User: How can a small helical binder grip a surface where greasy side chains sit among charged ones and stretches of loop? The target is a bacterial Impact N-terminal domain-containing protein, possibly just one domain of it.

Target sequence: MAIELINPFAVDRGSRYAAASFPVGSEAEFEQGMKELLRPKRFRDADHHIAAYRIMNSDGSLSEYKNDGYRSPSKETGAGVMVLEIMRQKNVMNRCVVVTRWYGGVHLGADRFKHVREAAKAVLDRV

Starting minibinder: DRYEREDAIIITFLKLLDESPKAAAEFYREVKASGIKLSEQTVEFLKEVFRDKTGNNPELLALMQ

Predicted complex (target, then binder):
Amino acid sequence: MAIELINPFAVDRGSRYAAASFPVGSEAEFEQGMKELLRPKRFRDADHHIAAYRIMNSDGSLSEYKNDGYRSPSKETGAGVMVLEIMRQKNVMNRCVVVTRWYGGVHLGADRFKHVREAAKAVLDRV
Amino acid sequence: DRYEREDAIIITFLKLLDESPKAAAEFYREVKASGIKLSEQTVEFLKEVFRDKTGNNPELLALMQ
Repeated sequence: MAIELINPFAVDRGSRYAAASFPVGSEAEFEQGMKELLRPKRFRDADHHIAAYRIMNSDGSLSEYKNDGYRSPSKETGAGVMVLEIMRQKNVMNRCVVVTRWYGGVHLGADRFKHVREAAKAVLDRV
Repeated sequence: DRYEREDAIIITFLKLLDESPKAAAEFYREVKASGIKLSEQTVEFLKEVFRDKTGNNPELLALMQ
């Protein structure tokens, strides 16, 4: 499985952001991709993994998924829908996007959502 | 604290924007009318995501005044 990875995407006031994307055709492939992404301890120790995917099923139906904090100690509420909307606007199919954040001790306010949005766009522009 | 209130406003706006740009803009106007002062950072962000969703439609963008 080929994971596109930008690490770091951004560092702001001590917080670090990474963006990843990989192909998914099923929930099982999503779980496999996440297992691979989380293999390094540094990624397992991150504060948030914001994940989203869109899958065009063989019967023509659309499966969408979002998670504000996949297997992480905290959640970034609302961030998952934002990533999914970017994927909708770009008509991205059969891919997962993951934005990972390590908290740097300073509240970023709305900039934390800006970093997530920009990270998702950047990693999707690579494919 | 103030980040928590601004966060709740951002999250509500994003959910409404997913459903309807007009509903999101109405909510934004109601927040402003209520006297809640949003940071410049938050206002800029809400306008950016609204613009991304609406494709720079000037009629819809005017709703975010």

Expert: Covering nonpolar surface generally favors binding, but polar groups that lose their water need new partners, so a binder has to match both shape and chemistry. All structures and binding changes here are computer predictions, not laboratory measurements. Each mutant is compared with the reference, the best design so far.

User: What does D18F, in the binder's first helix, do?

Expert: The starting design has no reliable placement on the target, so D18 has no contacts to describe. The mutant is a better predicted binder and becomes the reference. F18 lies against target V81, M82 and E85, and the ring probably gives this unsettled design a nonpolar foothold.

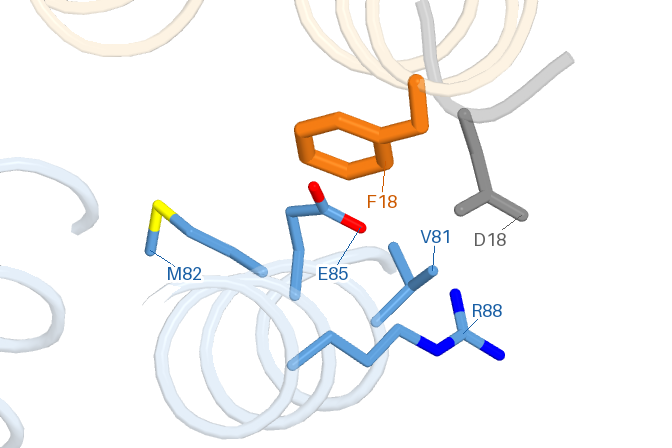
Binder D18F near target V81, M82, E85 and R88, with the old side chain in gray, the new one in orange and target residues in blue. Here and below, any dashes link polar atoms that lie close in one sampled model; some don't hold up in repeat predictions, and the text doesn't count them.

User: What about V49W, in helix 3?

Expert: V49 only grazes target R117. Tryptophan makes a better predicted binder, and it is carried forward. W49 rests on target M82 and R117, suggesting that the large ring reaches surface that valine cannot. Elsewhere, binder D7 meets target F113, binder L14 meets M82, and binder E48 moves its salt bridge from R117 to K114. F18 loses contact with V81 and M82.

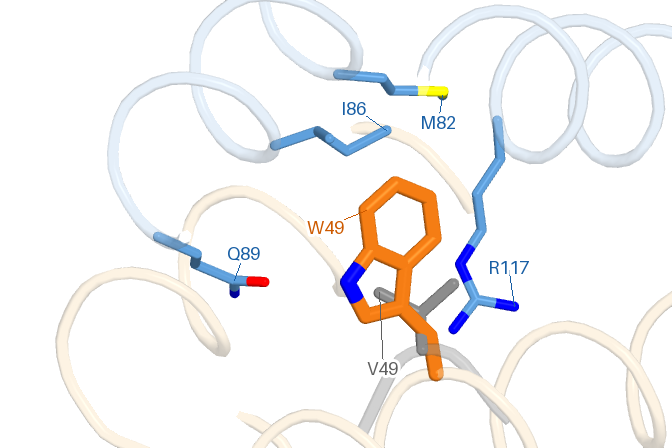
Binder V49W with target M82, I86, Q89 and R117.

User: And T42E?

Expert: T42 makes only glancing contact with target A110. This mutant is a far poorer predicted binder. E42 hardly engages A110 either, but among other shifts, neighboring binder Q41 loses its hydrogen bond to the backbone of target L108 and its contact with G109. A longer, charged side chain may disturb the fit against that loop.

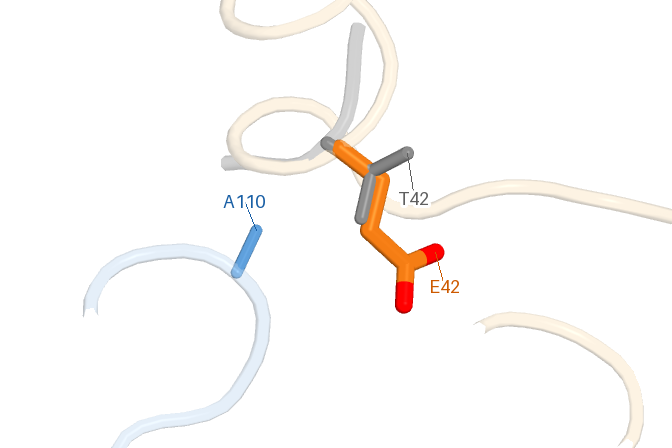
Binder T42E beside target A110.

User: Suppose F18Y, E19K, E48D and W49V come together.

Expert: In the reference, F18 touches target E85, E19 has no lasting partner, E48 pairs with target K114, and W49 covers target M82 and R117. The combination is a poorer predicted binder. Y18 contacts V81, M82 and E85, K19 stays unengaged, D48 just brushes R117, and V49 keeps R117 without M82. Binder D7, I11 and L14 also lose packing. Removing the tryptophan is a plausible cause, though this mutant cannot separate the mutations.

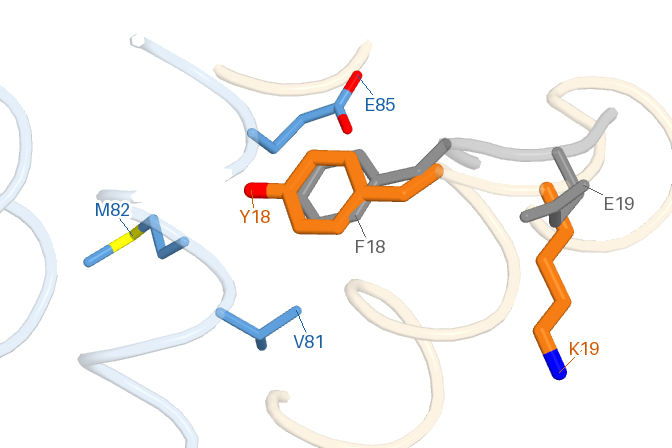
Binder F18Y and E19K with target V81, M82 and E85.

User: How does D7L fare?

Expert: D7 forms a salt bridge with target R112 and leans on F113. With leucine, the design is a much poorer predicted binder. L7 touches both residues, and binder I11 and F18 even gain packing, but the charge pair is gone. Extra nonpolar contact apparently cannot replace an acid beside that arginine.

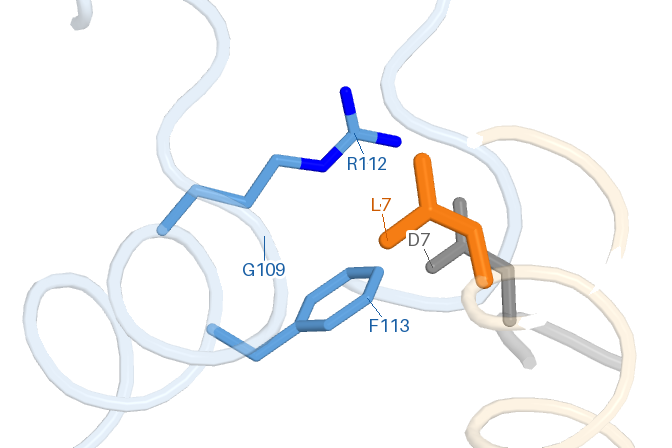
Binder D7L with target G109, R112 and F113.

User: What happens with W49E?

Expert: W49 lies across target M82 and R117. The result is a far poorer predicted binder. E49 forms a salt bridge with R117 but gives up M82, while binder E48 also pairs with R117 and binder D52 shifts from it to target K121. The position seems to need a broad surface over the methionine more than another charge.

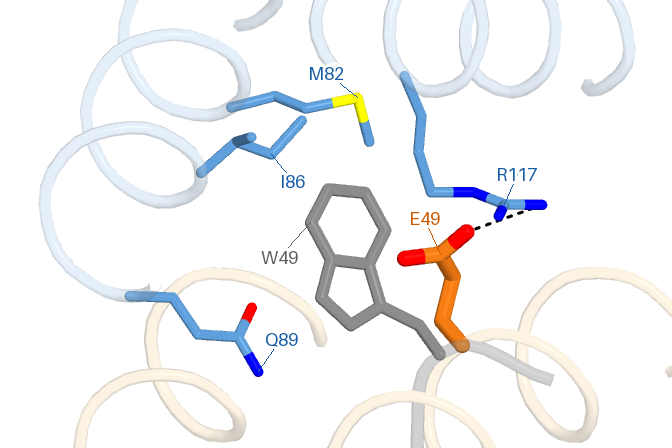
Binder W49E with target M82, I86, Q89 and R117.

User: What about Q41E?

Expert: Q41 hydrogen-bonds to the backbone of target L108 and A110 and to D111, and it nestles against G109, A110 and D111. The mutant is a far poorer predicted binder, with no dependable bound arrangement. Glutamate has nearly glutamine's shape, but its side chain cannot donate hydrogen bonds and would bring negative charge near D111. Both differences could matter.

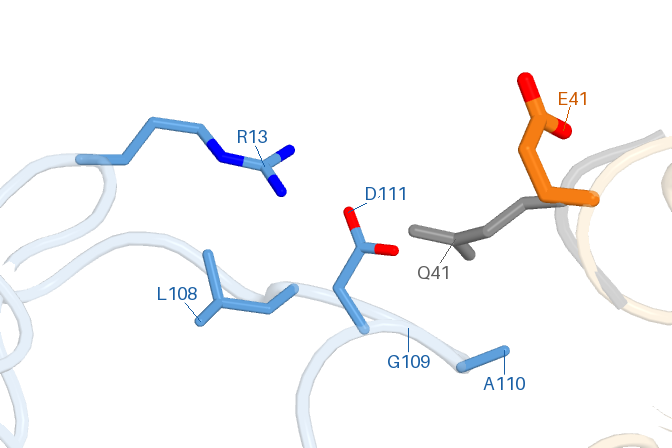
Binder Q41E with target R13, L108, G109, A110 and D111.

User: And D52A?

Expert: D52 makes a salt bridge with target R117. Alanine yields a much poorer predicted binder, whose position on the target is uncertain. The acid likely helps secure helix 3 against this basic stretch of the target.

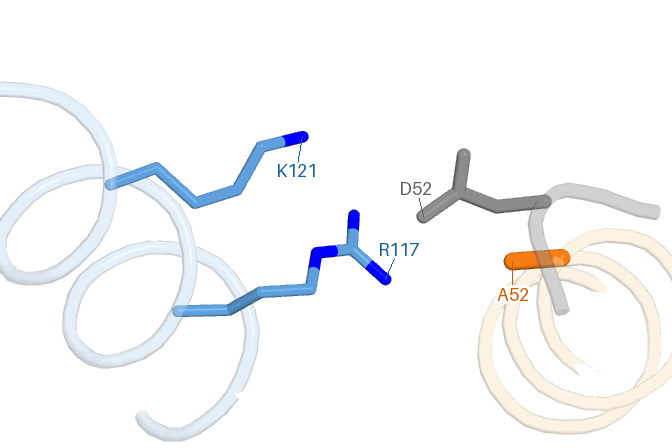
Binder D52A with target R117 and K121.

User: What does I11T do?

Expert: I11 sits against T77 and G78 in a target loop. The mutant is a far poorer predicted binder. T11 scarcely reaches either, and although some contacts form elsewhere, binder D52 loses its bridge to target R117. Threonine is probably too small and polar to cover this loop.

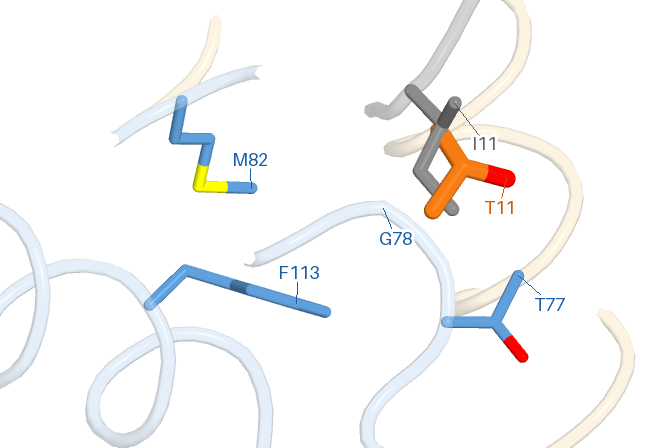
Binder I11T with target T77, G78, M82 and F113.

User: What comes of combining R2E, K47E, D52E and K53I?

Expert: R2 and K47 have no persistent target contacts, while D52 pairs with target R117 and K53 with target E85. This is a better predicted binder, and it becomes the reference with all four mutations. E2 and E47 still lack steady partners. E52 bridges to target K121, and I53 lies against E85 and Q89, with a backbone hydrogen bond to Q89.

Binder D7 trades its F113 contact for a hydrogen bond to target H107, and binder L14 adds G78 and F113, while binder I11 loses G78 and E48 loses K114. The new fit may help, as may a more negative binder facing several basic residues, but no single mutation can take the credit.

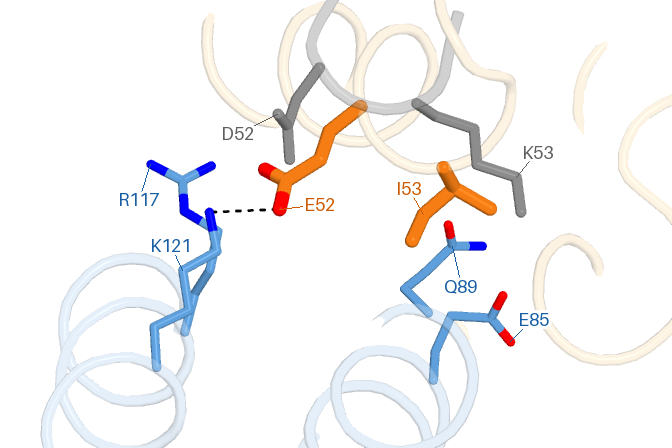
Binder K53I and D52E with target E85, Q89, R117 and K121.

User: How does Q41Y compare with that reference?

Expert: Q41 still holds its hydrogen-bond network along target L108 to D111. Tyrosine gives a poorer predicted binder. Y41 merely skims A110. Together with Q41E, this suggests that the site suits a compact, neutral amide that both donates and accepts hydrogen bonds.

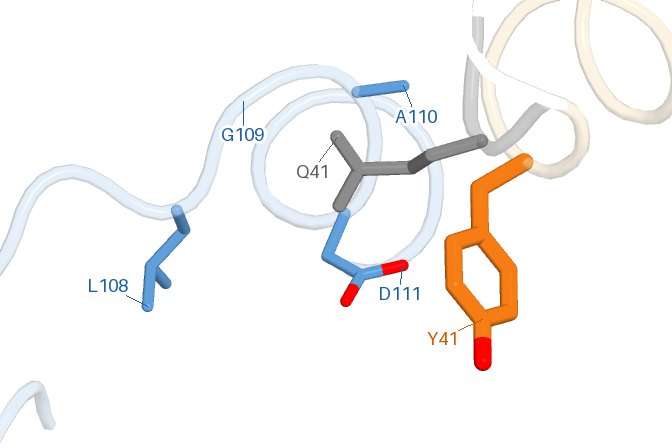
Binder Q41Y with target L108, G109, A110 and D111.

User: And L14I?

Expert: L14 contacts target G78, M82 and F113. Predicted binding is about the same, and the reference keeps leucine. I14 retains M82 and F113 without G78, so covering those nonpolar side chains may be what counts.

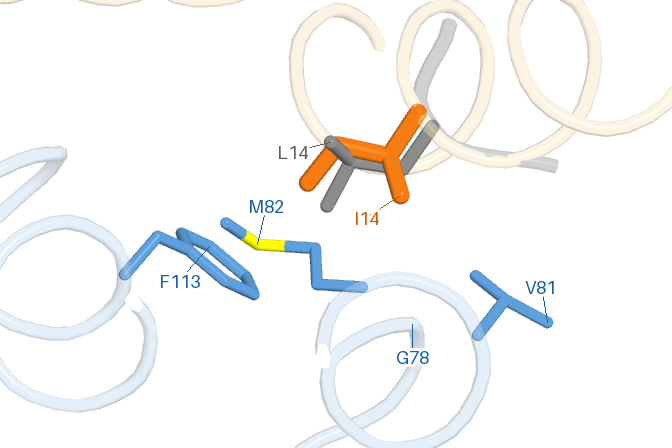
Binder L14I with target G78, V81, M82 and F113.

User: What happens with E52I?

Expert: E52 pairs with target K121. The mutant is a far poorer predicted binder and cannot be placed with confidence. As with alanine, removing the acid unsettles the complex, which points to a need for negative charge near target R117 and K121.

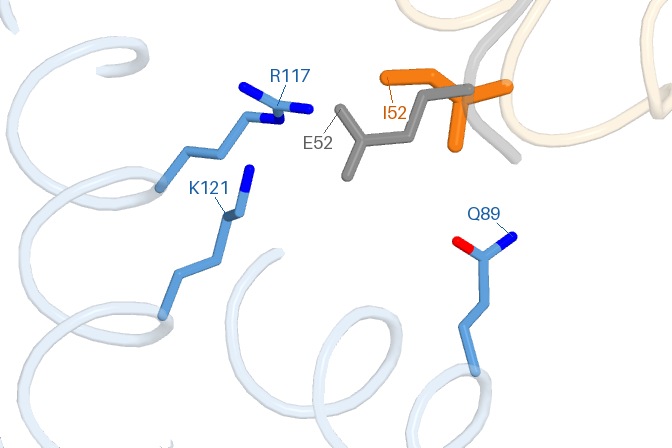
Binder E52I with target Q89, R117 and K121.

User: How about I11L?

Expert: I11 now rests on target T77. Leucine makes a poorer predicted binder. L11 also touches T77, so the contacts do not explain the difference. Since threonine also falls short, isoleucine's particular shape and nonpolar bulk may both matter.

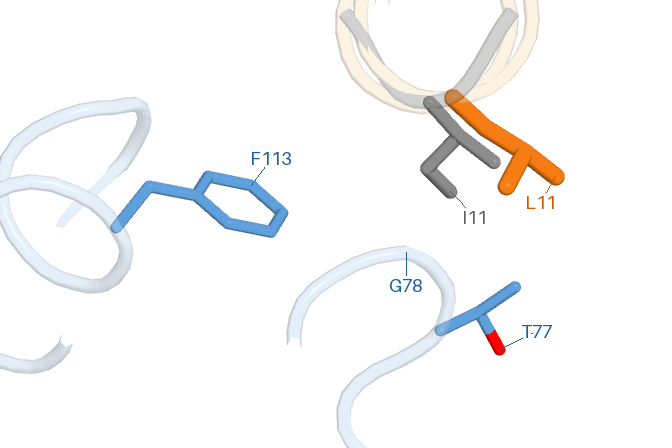
Binder I11L with target T77, G78 and F113.

User: What does F18N do?

Expert: In the current reference, F18 lies against target V81, L84 and R88. The mutant is a comparable predicted binder, and the reference stands. N18 keeps V81 and hydrogen-bonds to R88, perhaps offsetting the lost ring with a polar contact.

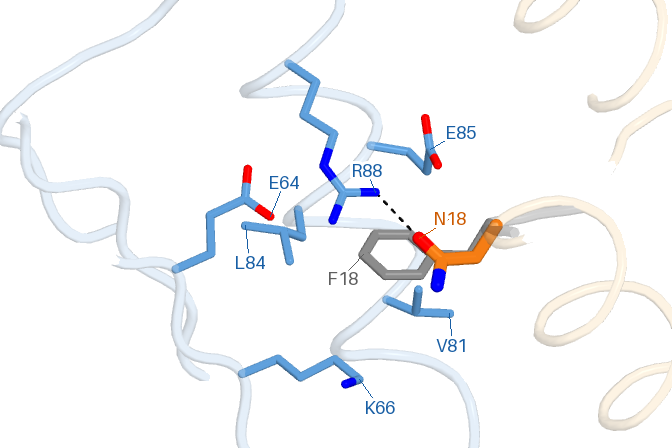
Binder F18N with target E64, K66, V81, L84, E85 and R88.

User: And I11T, Q41E, E52D and I53K together?

Expert: I11 touches target T77, Q41 bonds along target L108 to D111, E52 pairs with target K121, and I53 meets target E85 and Q89. The combination is a far poorer predicted binder, too uncertainly placed to assign contacts. I11T and Q41E each do great harm alone in an earlier reference, so they are likely contributors. The effects of the other two cannot be separated.

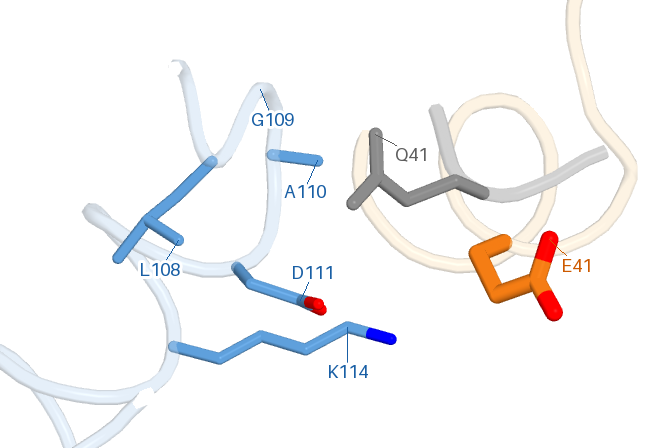
Binder Q41E with target L108, G109, A110, D111 and K114.

User: What about F18D?

Expert: F18 covers target V81, L84 and R88. Restoring the starting aspartate leaves predicted binding essentially unchanged, and the reference keeps F18. D18 touches V81 and forms a salt bridge with R88, which may balance its closeness to the like-charged target E85. The ring that helps the starting design appears dispensable once the rest of the interface is established.

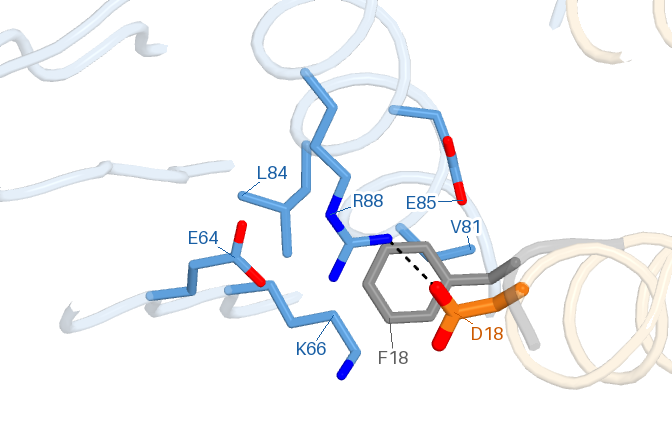
Binder F18D with target E64, K66, V81, L84, E85 and R88.

User: Which design is best overall?

Expert: It is the reference carrying R2E, D18F, K47E, V49W, D52E and K53I. It is a far better predicted binder than the start, with a confidently modelled interface.

Final sequence: DEYEREDAIIITFLKLLFESPKAAAEFYREVKASGIKLSEQTVEFLEEWFREITGNNPELLALMQ

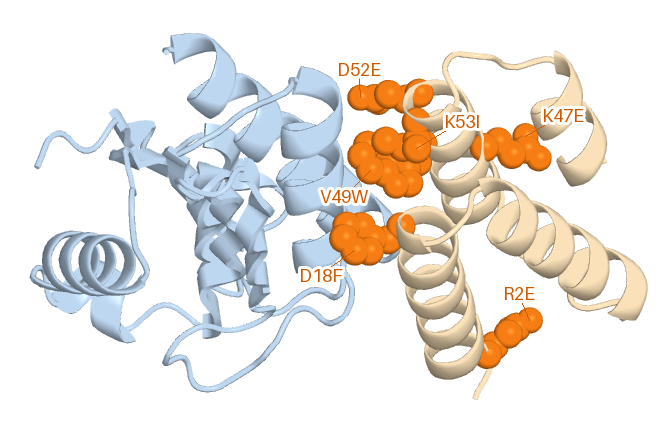
The whole final complex, with the target in pale blue, the binder in pale orange and side chains that differ from the start as orange spheres.

User: So what does this target want from a binder?

Expert: The predictions favor a nonpolar center flanked by specific polar partners, presented by helices 1 and 3. Binder W49 spreads a large ring over target M82, E85, I86 and R117. Leucine or isoleucine at binder position 14 covers M82 and F113, and isoleucine is preferred at 11, against target T77.

Around that center, they favor glutamine at binder position 41 for target L108 to D111, aspartate at 7 for target R112 and H107, and an acid at 52 for target R117 or K121. Position 18 accepts phenylalanine, asparagine or aspartate in the developed interface.

Other modelled contacts are not tested by single mutations. Binder I10 and F45 both meet target A110 and F113, binder Y3 engages H107, binder E48 pairs with R117, and binder I53 lies on E85 and Q89.

The predictions argue against nonpolar replacements for the acids at 7 and 52, a smaller or charged residue at 49, threonine or leucine at 11, glutamate or tyrosine at 41, and glutamate at 42. Even beside this target's basic residues, they favor negative charge only where it preserves the packing and hydrogen bonds.